A binder for the ribosomal silencing factor RsfS from Bacillota faced a site of mixed chemistry. Aromatic and aliphatic side chains from strands, helices and loops offered surface to bury, but among them lay charged groups that needed either water or a polar partner.

The target sequence: MTDSKTLVREIVKVLDEKKAMNIVAIETEEVTIVSDFFVIASGMSNTHTKSLADDVEYEIKKRLGIDPEHIEGRATGWILLDYGSVIVHVFQQESREYYNLERLWTDAKVFDISDILTQD

The starting design, a 65-residue minibinder: QPPALYKSSGPFRVLMLKYGYAIIENPEEISKKFIERFLDFILEYGDSDDPEFKEIIEKLKEILQ

Predicted structure:
């Protein structure tokens, strides 16, 4: 079975390959038991944001054989893909700034994805 | 900025219900600082007329007492 770190790394690879901006992985497990990781990324537009979410779903199914348990917000500036242990958030940048979801996790460790990213 | 979608939109609602009920079920496993931030977040963006948000808010306030 695929562990959550492997899943996070593959999701980040897809997002980076598809030119998502400001990709962050947050270790959420020590703060709550709901999930092990958040992955948060920005799209350049609502269209790019939607494409990023579609690409994650498609490529993770193709590479790992895993479907999300739930997807929400496909026609919006915030799309959530719930993989259970990993929750992926793809935002249009304005929506990301509006919610500032990351502030809930100020005490959490950032998962190091620097070896995956081409440029941040 | 799309106002009504962000208050009651699908991703916000899904996330708040998932974490809200998880906190309520096992509050001693979660830091009070996180619970305070979560409560502030749901109060700021949540639909105050949503009965599940009302329940979560009430229970979180009790936990923090």
């Amino acid at each position: 079975m695929t562990d959550s770190k492997t899943l996070v790394r593959e999701i980040v690879k897809v997002l980076d390959e598809k030119k998502a901006m400001n990709i962050v992985a947050i270790e959420t497990e020590e703060v709550t038991i709901v999930s092990d990781f958040f992955v948060i990324a920005s799209g350049m537009s609502n269209t790019h944001t939607k494409s990023l979410a579609d690409d994650v779903e498609y490529e993770i199914k193709k590479r790992l054989g895993i479907d999300p348990e739930h997807i929400e917000g496909r026609a919006t500036g915030w799309i959530l893909l719930d993989y259970g242990s990993v929750i992926v958030h793809v935002f249009q940048q304005e929506s990301r700034e509006y919610y500032n979801l990351e502030r809930l996790w100020t005490d959490a460790k950032v998962f190091d994805i620097s070896d995956i990213l081409t440029q941040d | 900025q799309p106002p009504a979608l962000y208050k009651s939109s699908g991703p916000f609602r899904v996330l708040m219900l998932k974490y809200g009920y998880a906190i309520i079920e096992n509050p001693e496993e979660i830091s009070k600082k996180f619970i305070e931030r979560f409560l502030d977040f749901i109060l700021e963006y949540g639909d105050s007329d949503d009965p599940e948000f009302k329940e979560i808010i009430e229970k979180l306030k009790e936990i923090l007492q």

All structures and binding effects described here were predicted by computation, and none was measured in a laboratory.

## Variant 1: Y6F

Y6F was predicted to leave binding essentially unchanged. This loop tyrosine had no lasting target contact, whereas phenylalanine lay against target Y99 and formed a backbone hydrogen bond with it. The added contacts brought no evident benefit, and the mutation was not kept.

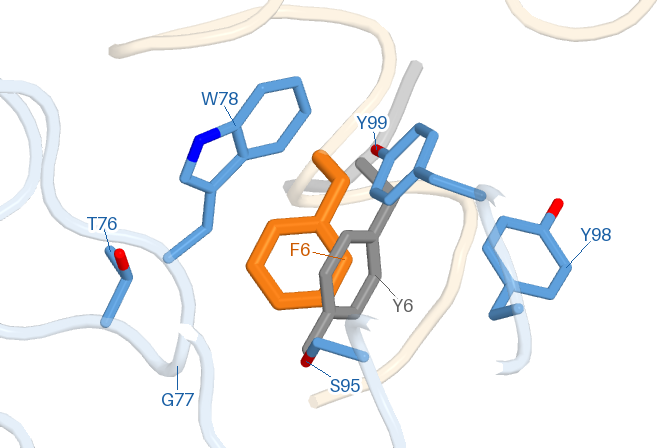
Y6F near target W78, Y98 and Y99, with the old side chain in gray, the new one in orange and target residues in blue. Only one of the repeated predictions is pictured each time, with dashes for its possible hydrogen bonds; the description keeps to bonds found in a majority of the models.

## Variant 2: L5E, L15M, F41K

Together, L5E, L15M and F41K were predicted to destabilize the complex. In helix 1, L15 had touched target W78, L80, H89 and L101, of which methionine retained only L101. In helix 2, F41 had rested against target Y99, L101, R103 and L104, while lysine instead hydrogen-bonded to the backbone of Y99 and N100. Binder loop position 5 had little contact to lose. Reduced nonpolar packing probably explained the result, and the starting design was retained.

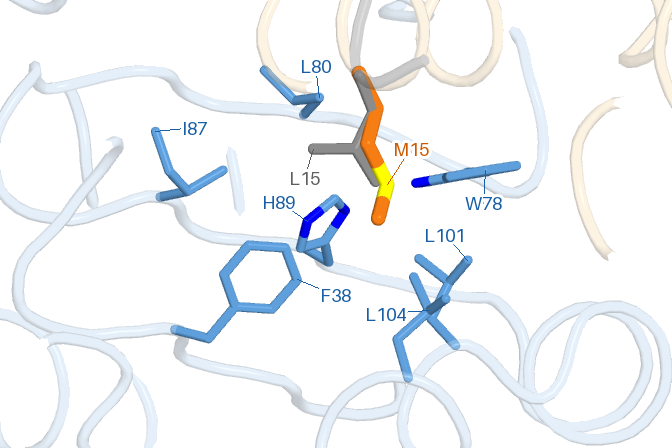
L15M among target W78, L80, H89 and L101.

## Variant 3: R37K, E44K, Y45W

The helix 2 mutations R37K, E44K and Y45W lowered predicted affinity and were discarded. K37 preserved the salt bridge to target D107, but the charge reversal at binder position 44 removed the one to target R103. W45 still touched target Y98 and Y99 but lacked tyrosine's hydrogen bond to the Y98 backbone. These losses may have outweighed a new salt bridge from binder K33 to target D107.

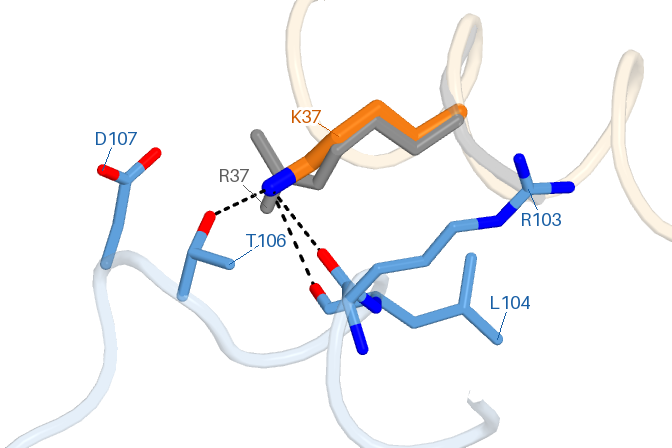
R37K beside target R103, L104, T106 and D107.

## Variant 4: F34L

F34L was predicted to diminish binding. From helix 2, the phenyl ring had spanned target V31, T32, L104 and W105, while leucine reached only V31 and W105. Hydrophobicity alone seemed insufficient to bridge these two stretches of the target, and F34 stayed.

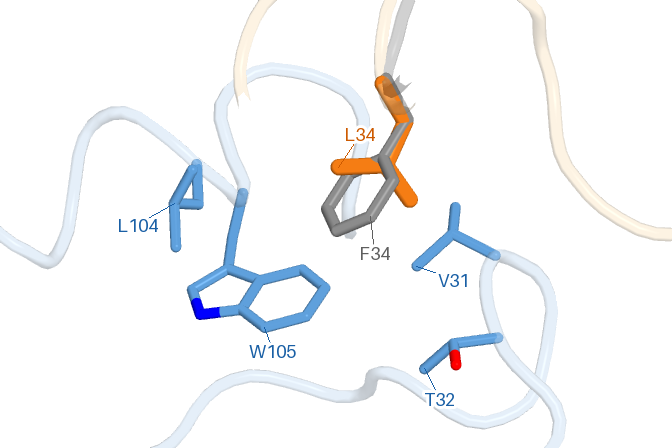
F34L among target V31, T32, L104 and W105.

## Variant 5: K7L, F34V, Y45D

The combination of K7L, F34V and Y45D was strongly disfavored by the calculation and was dropped. The binder could not be placed reliably, so its new contacts were unknown. Its loop residue K7 had lacked a steady partner, which suggested that the damage came from removing the rings of F34 and Y45.

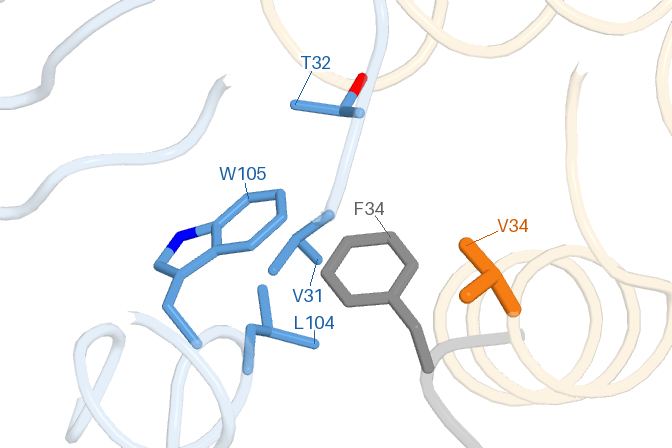
F34V with target V31, T32, L104 and W105.

## Variant 6: V14Y

V14Y was predicted to stabilize the complex and gave the best design so far. Valine in helix 1 had touched target H70 and E72. Tyrosine kept both, extended to L80 and D82, and hydrogen-bonded to D82, while binder L15 gained contact with target F38. A ring tipped with a hydroxyl plausibly suited these strands, where a leucine lay near a carboxylate.

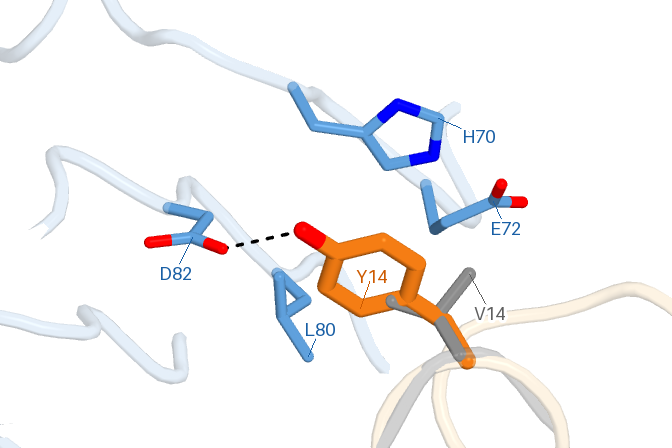
V14Y against target H70, E72, L80 and D82.

## Variant 7: S9N, F12A, K33R

With S9N, F12A and K33R added to the V14Y design, predicted affinity was lower, and none was carried forward. F12 in helix 1 had contacted target W78 and Y99, whereas alanine reached only W78. Binder F41 also lost contact with target Y99 and R103. N9 found no steady partner, and a new salt bridge from R33 to target D107 apparently could not offset the thinner aromatic packing.

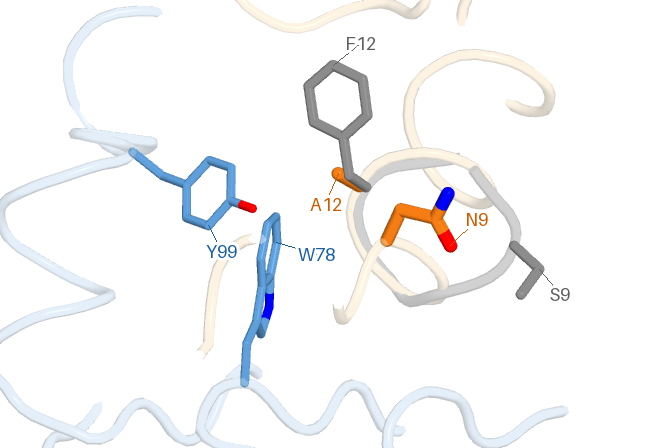
F12A and S9N near target W78 and Y99.

## Variant 8: S9N, F41W, D49E

S9N, F41W and D49E were jointly predicted to boost binding, and all joined V14Y in the best design so far. Tryptophan kept phenylalanine's contacts with target L101 and L104, traded packing against Y99 and R103 for W78, and hydrogen-bonded to the Y99 backbone. An indole can supply both a broad nonpolar face and an NH donor. In the binder's loops, N9 now hydrogen-bonded to target Y99, while position 49 remained without a partner. W41 and N9 were plausible contributors, but neither was tested alone.

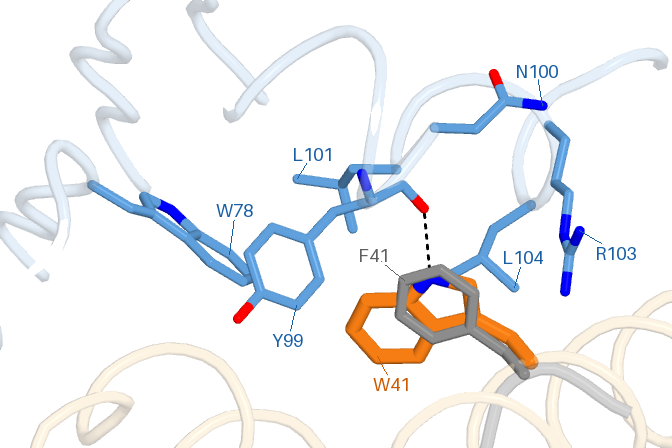
F41W among target W78, Y99, L101 and L104.

## Variant 9: F34Q

F34Q was predicted to be harmful and was not adopted. Glutamine touched target W105 and hydrogen-bonded to the L104 backbone, but gave up the ring's packing against V31, T32 and L104. As with leucine, the likely cost was poorer coverage of a largely nonpolar patch.

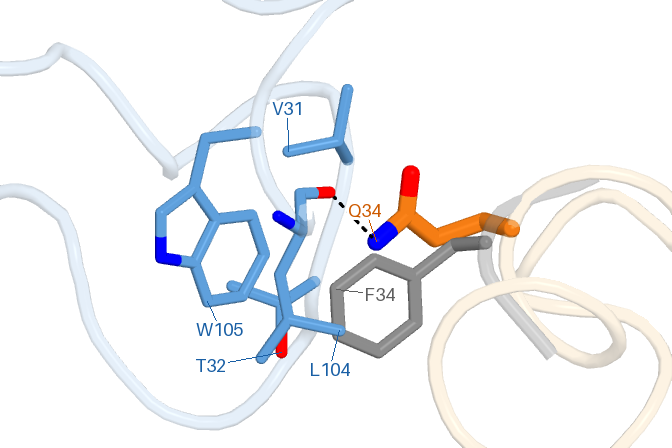
F34Q among target V31, T32, L104 and W105.

## Variant 10: F12A

On its own, F12A was disfavored by the calculation, so phenylalanine remained. Both side chains touched target W78, although a methyl group presumably covered much less of the indole. Binder Y45 also lost its hydrogen bond to the backbone of target Y99, suggesting that F12 helped to seat other interface residues.

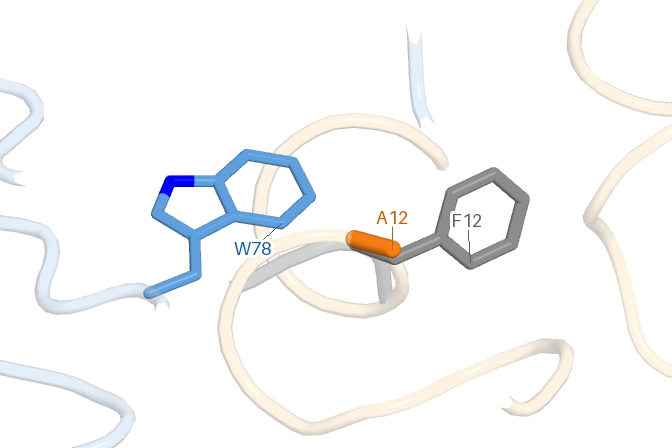
F12A beside target W78.

## Variant 11: P3F

P3F made no appreciable difference to predicted affinity and was left out. The loop proline had only grazed target Y98, and phenylalanine made no persistent contact. An extra ring apparently offered little without a surface to cover.

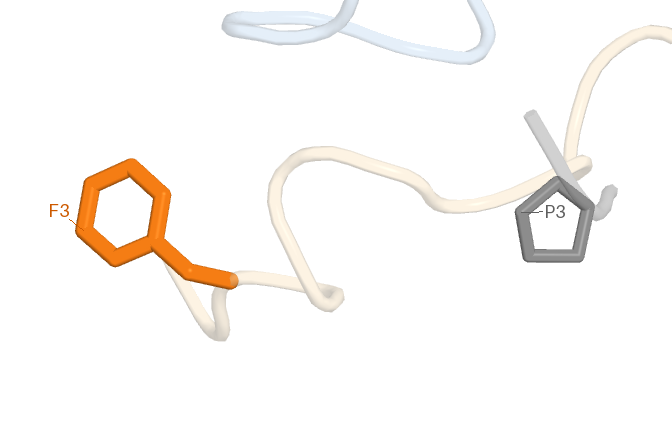
P3F, with the old binder laid onto the new pose and no target residue close enough to be drawn.

## Variant 12: Y45H

Y45H was predicted to be harmless but offered no gain, and tyrosine stayed. Histidine still lay against target Y98 and Y99 and kept the hydrogen bond to the Y99 backbone, losing the one to Y98. A smaller polar ring seemed able to do much the same work.

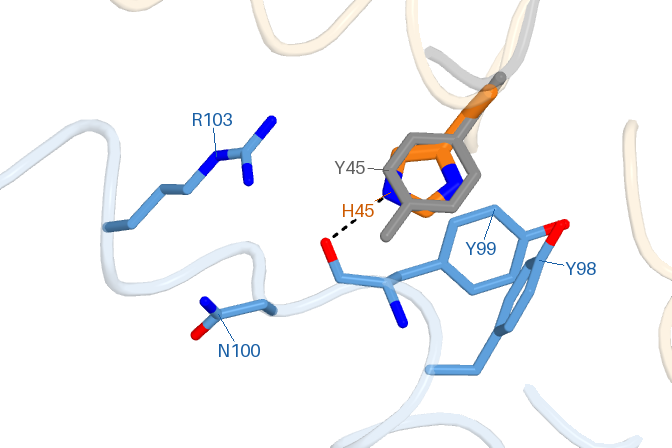
Y45H beside target Y98 and Y99.

## Variant 13: P11S, K33R, I56V

P11S, K33R and I56V together were neutral in the calculation and were not retained. Proline in helix 1 had touched target E72, G73, W78 and L80. Serine stayed against W78 and L80 and hydrogen-bonded to the backbone of E72, W78 and L80, perhaps balancing the lost packing. Binder positions 33 and 56 had no stable target contact before or after.

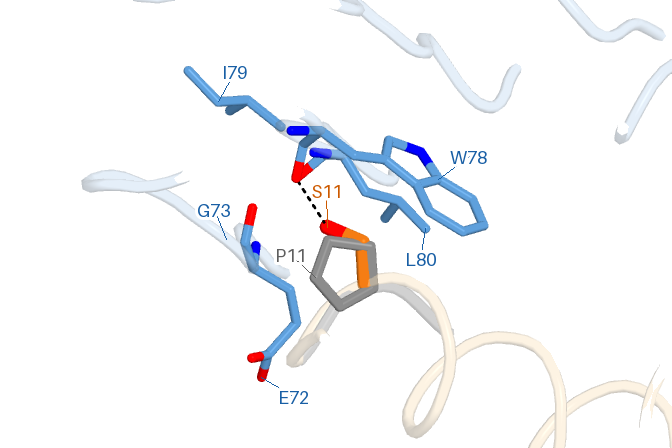
P11S near target E72, G73, W78 and L80.

## Variant 14: S31P

After S31P, predicted binding was about the same. The loop serine had only brushed target V31, and proline settled against it, while binder E29 lost contact with target I33. These peripheral changes seemed to matter little, and serine was kept.

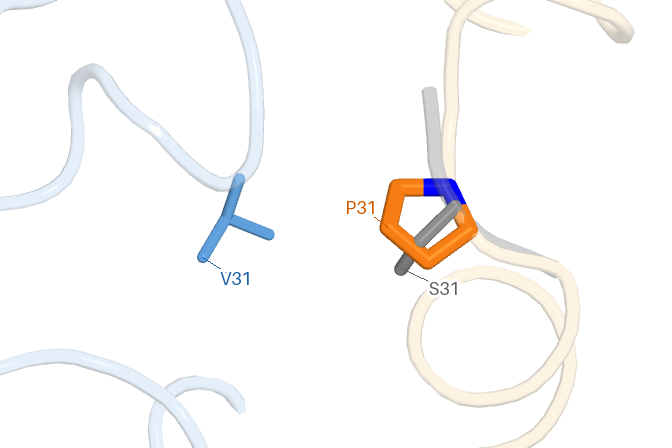
S31P beside target V31.

## Variant 15: P11S

P11S alone was predicted neither to stabilize nor to destabilize the complex, and was set aside. Serine again touched target W78 and L80, this time hydrogen-bonding only to the W78 backbone. Proline's contacts with target E72 and G73 thus appeared replaceable.

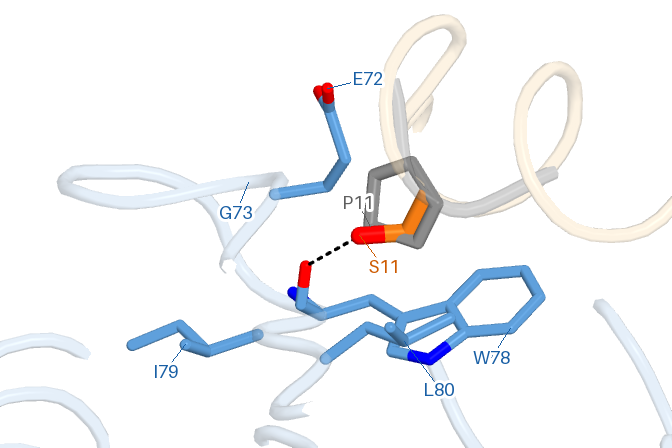
P11S with target E72, G73, W78 and L80.

## Variant 16: I30V

I30V left predicted affinity practically unchanged and was not taken up. Both loop residues touched target T32, so isoleucine's extra carbon appeared dispensable.

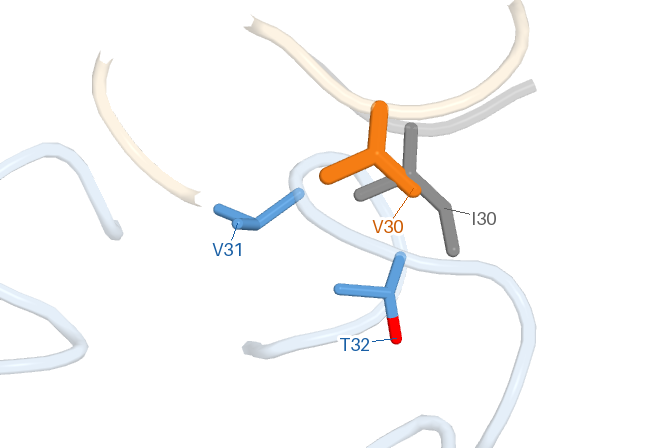
I30V near target V31 and T32.

## What the predictions favored

The best design overall was variant 8, carrying S9N, V14Y, F41W and D49E. The calculation favored it far above the starting design and modelled its interface with confidence.

Its sequence: QPPALYKSNGPFRYLMLKYGYAIIENPEEISKKFIERFLDWILEYGDSEDPEFKEIIEKLKEILQ

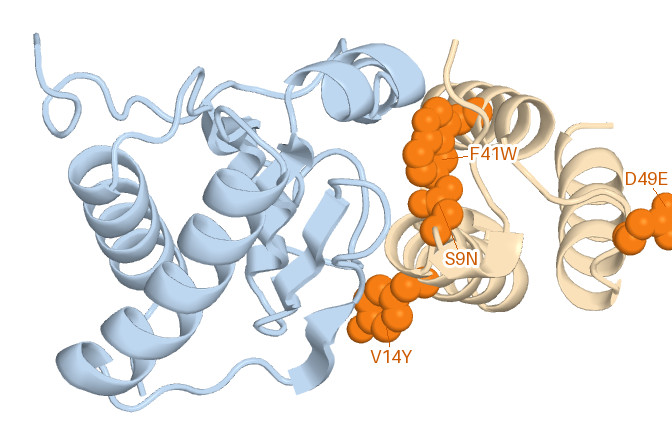
The whole final complex, with the target in pale blue, the binder in pale orange and the side chains of S9N, V14Y, F41W and D49E as orange spheres.

The predictions favored an aromatic-rich interface carried by two binder helices. In helix 1, this meant a ring at position 12 against target W78 and a tyrosine at 14 reaching target L80 and D82. Binder L15 covered nearby nonpolar surface, though it was never changed alone. In helix 2, phenylalanine was preferred at 34, bridging target V31 and T32 to L104 and W105. The favored combination also placed tryptophan at 41 against target W78, L101 and L104, with asparagine at loop position 9 bonded to target Y99. At binder position 45, either tyrosine or histidine served.

Around this core, binder K18, R37 and E44 paired with target D82, D107 and R103, respectively, although their separate contributions were untested, as were those of the binder's aromatic Y19 and F38. Binder positions 3, 6, 11, 30 and 31 tolerated the mutations tried. The predictions argued against removing the rings at 12 and 34 and, from combined mutations only, against lysine at 41 or 44 and aspartate at 45. New hydrogen bonds accompanied predicted gains where aromatic packing was kept or extended, but did not rescue variants that had lost it.